How does an antibody grip a mostly helical surface where greasy side chains lie among acids and bases? It has to cover the nonpolar patches without stranding the charges beside them. That is the problem posed by this site on a HEPN domain-containing protein from Nostocales.

The target sequence: MEDYQAAFMERHTDTETLNPIRKIGAMHFGGVTIECLLKAIICNTLPGVTSQNLRTHSYAELLKQHNKLKSKIDNFSEVRKWLDQVENPMGQHFIDMRYSGIEPDELNYKRWLHAYQSIKSWLLRQATQL

The starting antibody Fv: VH: EVQLVESGGGLVQPGGSLRLSCAASGFTSRDYFMSWVRQAPGKGLEWVSVIYLEVDPLYADSVKGRFTISRHNSKNTLYLQMNSLRAEDTAVYYCARQDKNYMVWGQGTTVTVSS VL: DIVMTQSPSFLSASVGDRVTITCRASQGIKYYYAWYQQKPGKAPKLLIYATSKLLSGVPSRFSGSGSGTEFTLTISSLQPEDFATYYCQQVFFLAGFTFGQGTKLEIK

Heavy- and light-chain residues carry H: and L:, numbered sequentially along each chain; target residues have no prefix. All structures and effects here come from computation, with no experiment behind them. Each round is compared with the baseline, the best design so far, and only improvements are carried forward.

Q: What do L:Phe93→Tyr and L:Leu94→Met do?

A: They are predicted to diminish binding. L:Phe93 originally rests against Gln5, Phe8, Leu37, Ala40 and Leu124, with L:Leu94 also on Leu124. The variant cannot be placed reliably, so contacts offer no explanation.

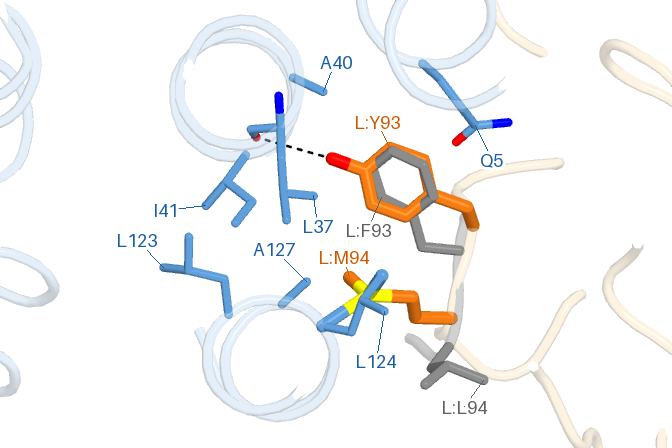
L:Phe93→Tyr and L:Leu94→Met near Gln5, Leu37 and Leu124, with old side chains gray, new ones orange and target residues blue. Throughout, dashed lines are the polar contacts of just the one model drawn; some don't hold up in repeat predictions, and the text doesn't count them.

Q: How about H:Asn101→Leu with L:Val91→Ile?

A: The modelled interaction is essentially unchanged. Leucine gives up a hydrogen bond to Asp3, and isoleucine loses a faint touch on Gln5. New heavy-chain packing on His12, Glu16 and Gln117 may compensate.

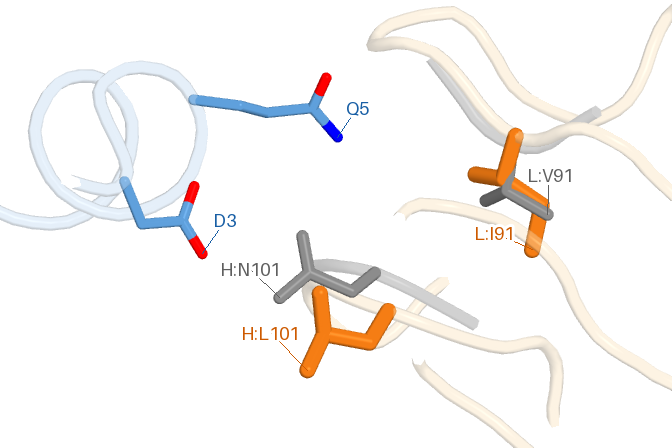
H:Asn101→Leu and L:Val91→Ile beside Asp3 and Gln5.

Q: What follows from H:Asp31→Ala and H:Leu53→Asp?

A: The modelled interaction gets much stronger, making this the new baseline. The pose shifts, and H:Ala31 forms a backbone hydrogen bond to Thr13, which the aspartate only grazed. Position 53 trades packing on His12 for contact with Gln117 and a salt bridge to Lys120. These gains plausibly outweigh having the like-charged Glu16 nearby.

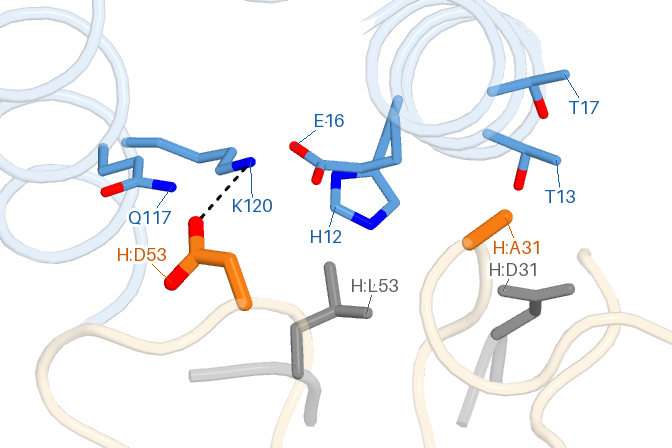
H:Leu53→Asp and H:Asp31→Ala among Thr13, Glu16 and Lys120.

Q: What happens with H:Phe33→Leu and H:Pro57→Ala?

A: Predicted binding falls sharply. The phenylalanine spans Phe8, Met9, His12 and Leu124, whereas the smaller leucine reaches only Met9. Position 57 loses its backbone hydrogen bond to Arg125, perhaps because proline holds the loop in shape, and the Lys120 salt bridge goes too.

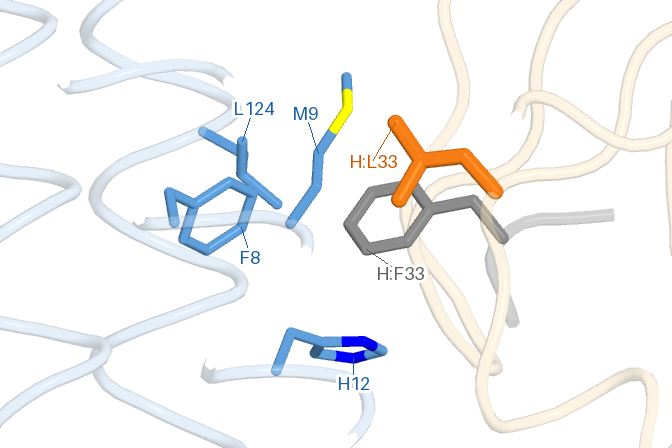
H:Phe33→Leu with Phe8, Met9, His12 and Leu124.

Q: How does the trio H:Glu54→Ala, H:Lys100→Pro and H:Asn101→Tyr fare?

A: It is predicted to boost binding and becomes the baseline. Tyrosine packs against Asp3 and Ala6 and hydrogen-bonds to Asp3, which asparagine by now only brushes. Proline keeps lysine's packing on Ala6 and Met9 but gives up the Glu10 salt bridge. Position 54 makes little contact either way, and no substitution can be credited alone.

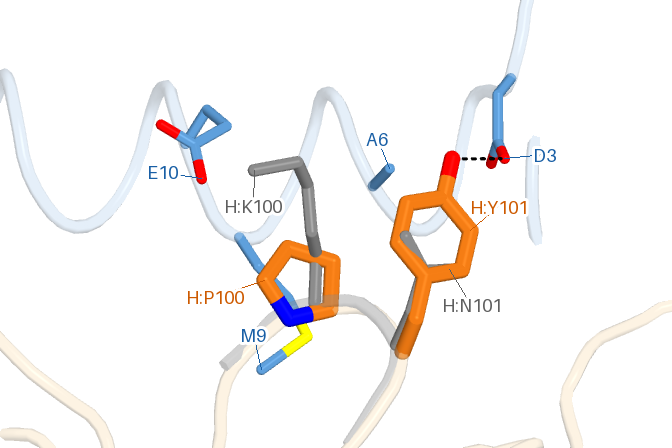
H:Lys100→Pro and H:Asn101→Tyr beside Asp3, Ala6, Met9 and Glu10.

Q: And H:Tyr52→Leu with H:Val55→Asn?

A: The modelled interaction gets weaker. Leucine keeps Leu124 and the backbone bond to His12, but loses packing on His12 and Lys120 and has no hydroxyl for Ser121. Asparagine turns packing on Gln117 into a hydrogen bond, apparently too little in return.

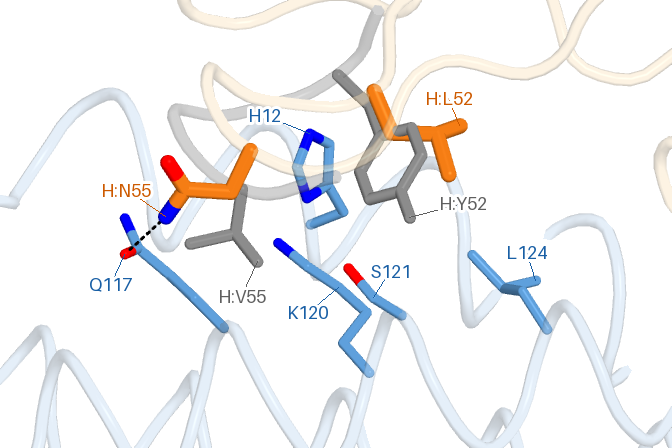
H:Tyr52→Leu and H:Val55→Asn near His12, Gln117, Lys120 and Ser121.

Q: What comes of H:Leu58→Phe and L:Leu94→Phe?

A: The pair is predicted to boost binding, and the baseline takes both. H:Phe58 extends leucine's contact with Arg125 to Leu124 and Thr128. L:Phe94 settles against Gln5, Phe8, Met9, Leu37 and Leu124, where leucine merely skims Gln5 and Leu37. The broad rings probably cover this largely nonpolar surface more fully.

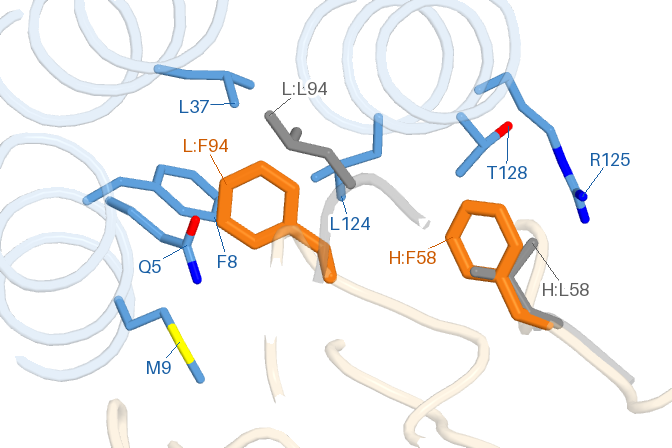
L:Leu94→Phe and H:Leu58→Phe near Phe8, Leu37, Leu124 and Arg125, with the old binder laid onto the new pose.

Q: What do H:Ala31→Asn, H:Pro100→Leu and L:Tyr32→Gln bring?

A: A much weaker modelled interaction. The pose moves, and asparagine loses alanine's backbone bond to Thr13 and its packing on Glu16. Leucine swaps Met9 and Glu10 for Gln5, while glutamine keeps none of tyrosine's hold on Asp3 and Gln5.

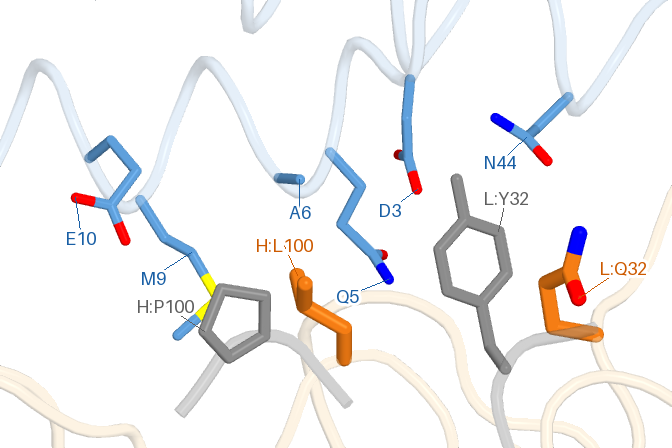
H:Pro100→Leu and L:Tyr32→Gln around Asp3, Gln5, Met9 and Glu10.

Q: Where do H:Arg30→Ser and H:Phe33→Val lead?

A: They are predicted to diminish binding. Serine lacks arginine's reach and loses the hydrogen bonds to the backbone of Glu16 and Asn19. Valine, like leucine earlier, holds only Met9, again suggesting that position 33 needs a broad side chain.

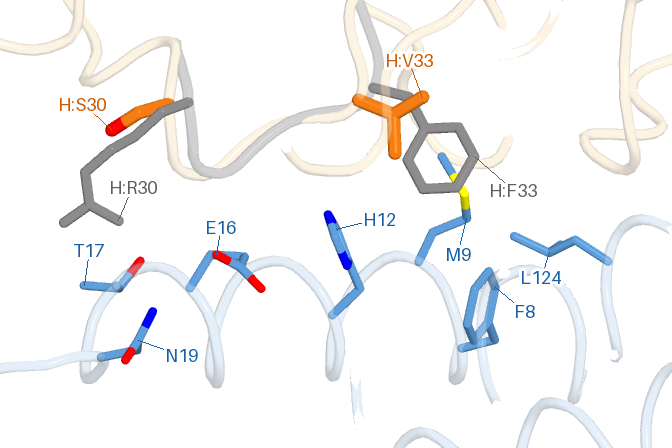
H:Phe33→Val and H:Arg30→Ser near Phe8, Met9, Glu16 and Asn19.

Q: What about H:Asp56→Thr, H:Pro100→Lys and L:Phe93→Ile?

A: The modelled interaction weakens. Lysine restores the Glu10 salt bridge, but threonine, though still bonded to Ser121, cannot form aspartate's bridge to Arg125. Isoleucine retains Gln5, Asn44 and Ala127 while losing Ile41 and Thr45.

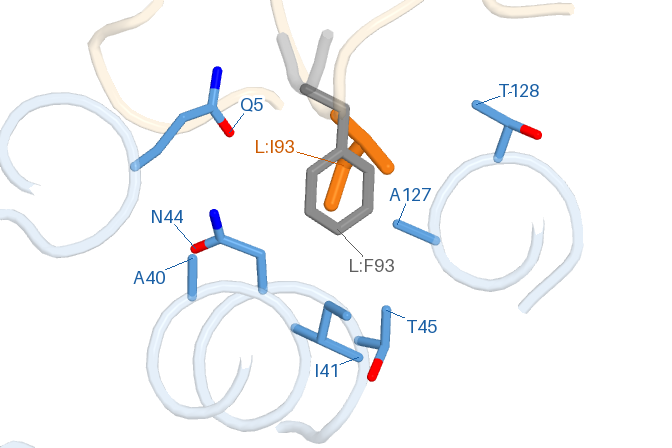
L:Phe93→Ile among Gln5, Ile41, Asn44, Thr45 and Ala127.

Q: How do L:Lys30→Asn and L:Tyr32→Lys compare?

A: Predicted binding holds about level, so the baseline stays. Asparagine keeps the hydrogen bond to the Cys43 backbone but drops the one to Asn44. The new lysine only brushes Asp3, despite their opposite charges. The contacts do not explain why losing tyrosine's bond and packing costs so little.

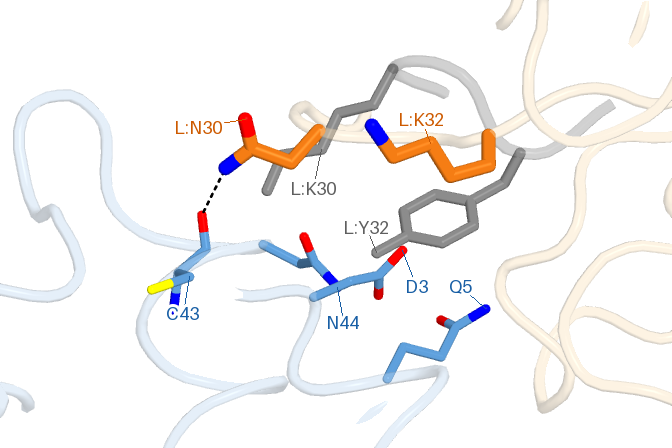
L:Lys30→Asn and L:Tyr32→Lys beside Asp3, Cys43 and Asn44.

Q: What is the effect of H:Tyr32→Gly with L:Phe93→Ile?

A: The modelled interaction gets far weaker. Glycine has no side chain to lay on Thr13, and neighboring H:Arg30 and H:Ala31 lose hydrogen bonds, possibly because the loop loosens. Isoleucine now lies on Gln5 and Phe8, abandoning the ring's contacts with Ile41, Asn44, Thr45 and Ala127.

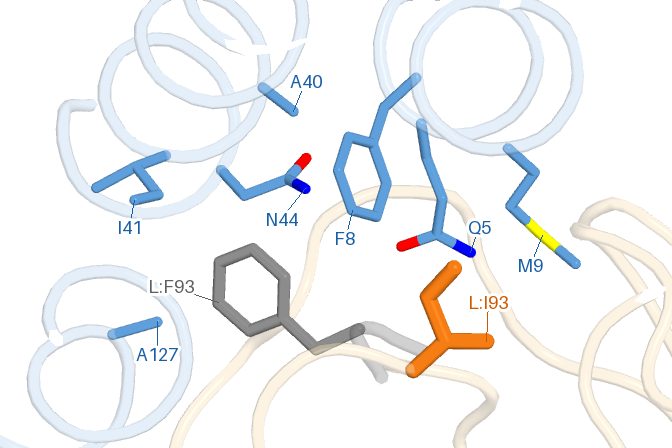
L:Phe93→Ile with Gln5, Phe8, Ile41 and Asn44.

Q: How do H:Asp56→Tyr and L:Tyr32→Trp play out?

A: These are predicted to diminish binding. Tryptophan preserves the Asp3 hydrogen bond, exchanging packing on Gln5 for Asn44. H:Tyr56 merely rests on Ser121 and Arg125, so losing aspartate's hydrogen bond and salt bridge seems the likelier cost.

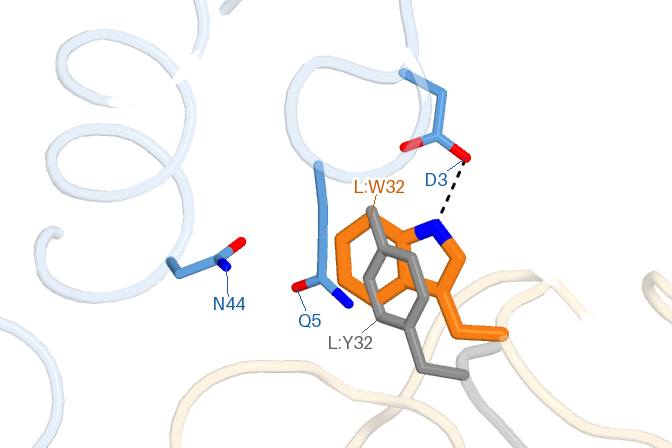
L:Tyr32→Trp near Asp3, Gln5 and Asn44.

Q: What changes with H:Pro100→Leu and H:Tyr101→Leu?

A: Predicted binding drops steeply. H:Leu100 again leaves Met9 and Glu10 for Gln5, and H:Leu101 loses both Asp3 and Ala6. Leucine at 101 was tolerated earlier, but there it replaced asparagine in a different baseline.

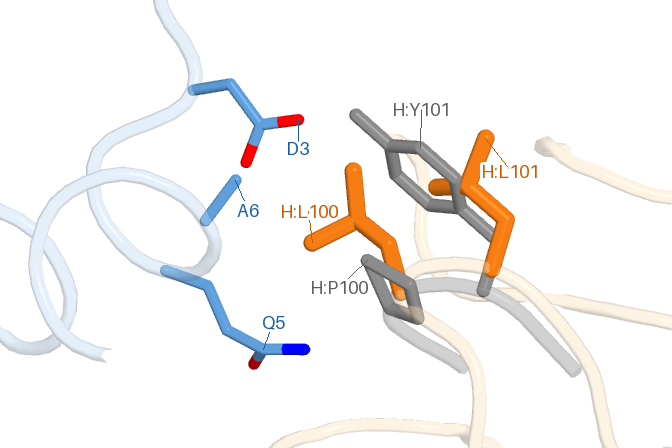
H:Pro100→Leu and H:Tyr101→Leu near Asp3, Gln5 and Ala6, with the old binder laid onto the new pose.

Q: What results from H:Phe33→Tyr, H:Asp56→Val and H:Tyr101→Trp?

A: The modelled interaction becomes much weaker. H:Tyr33 keeps its packing and adds a hydrogen bond to His12, but H:Tyr52 loses its bonds to His12 and Ser121. Valine packs without aspartate's polar links to Ser121 and Arg125, and tryptophan covers Asp3 without bonding to it. Added packing seems a poor exchange for polar partners.

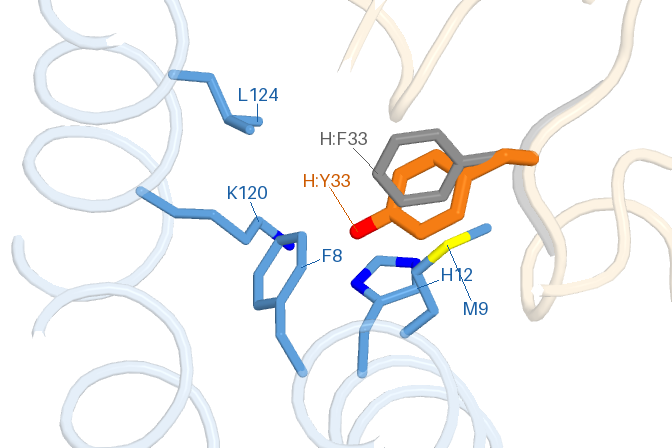
H:Phe33→Tyr among Phe8, Met9, His12, Lys120 and Leu124.

The best design is the baseline set in round seven, predicted to bind far more strongly than the start, with a confidently modelled interface. It carries H:Asp31→Ala, H:Leu53→Asp, H:Glu54→Ala, H:Leu58→Phe, H:Lys100→Pro, H:Asn101→Tyr and L:Leu94→Phe.

Its sequence: VH: EVQLVESGGGLVQPGGSLRLSCAASGFTSRAYFMSWVRQAPGKGLEWVSVIYDAVDPFYADSVKGRFTISRHNSKNTLYLQMNSLRAEDTAVYYCARQDPYYMVWGQGTTVTVSS VL: DIVMTQSPSFLSASVGDRVTITCRASQGIKYYYAWYQQKPGKAPKLLIYATSKLLSGVPSRFSGSGSGTEFTLTISSLQPEDFATYYCQQVFFFAGFTFGQGTKLEIK

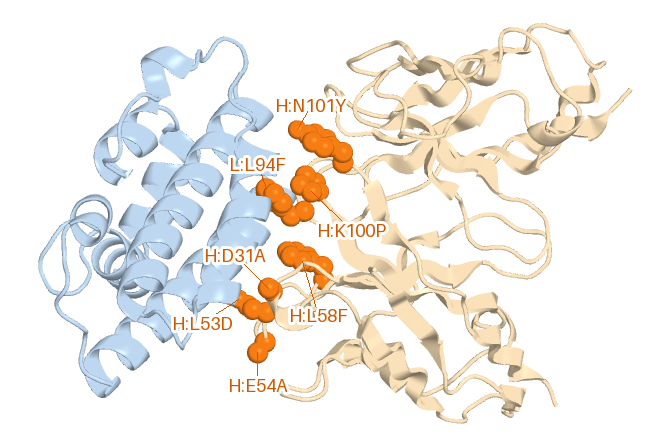
The whole final complex, with the target pale blue, the binder pale orange and side chains that differ from the start as orange spheres.

So what does this target want? Every round combines substitutions, so single-position lessons are inferences. The predictions favor phenylalanines at H:33 and L:94 over Phe8 and Met9, at H:58 over Leu124 and Arg125, and at L:93 against Ile41 and Thr45. They favor aspartates at H:53 and H:56, facing Lys120 and Arg125, and tyrosines at H:52 and H:101, bonding to Ser121 and Asp3. Around Thr13 and Glu16, they prefer a long H:Arg30, a small H:Ala31 and an aromatic H:Tyr32, while a compact H:Pro100 suits Ala6 and Met9.

The models argue against shrinking those rings, removing the charge at H:56 or placing leucine at H:100. They also favor protecting the hydrogen bond from H:Tyr52 to Ser121, since every variant that loses it is predicted to bind more weakly.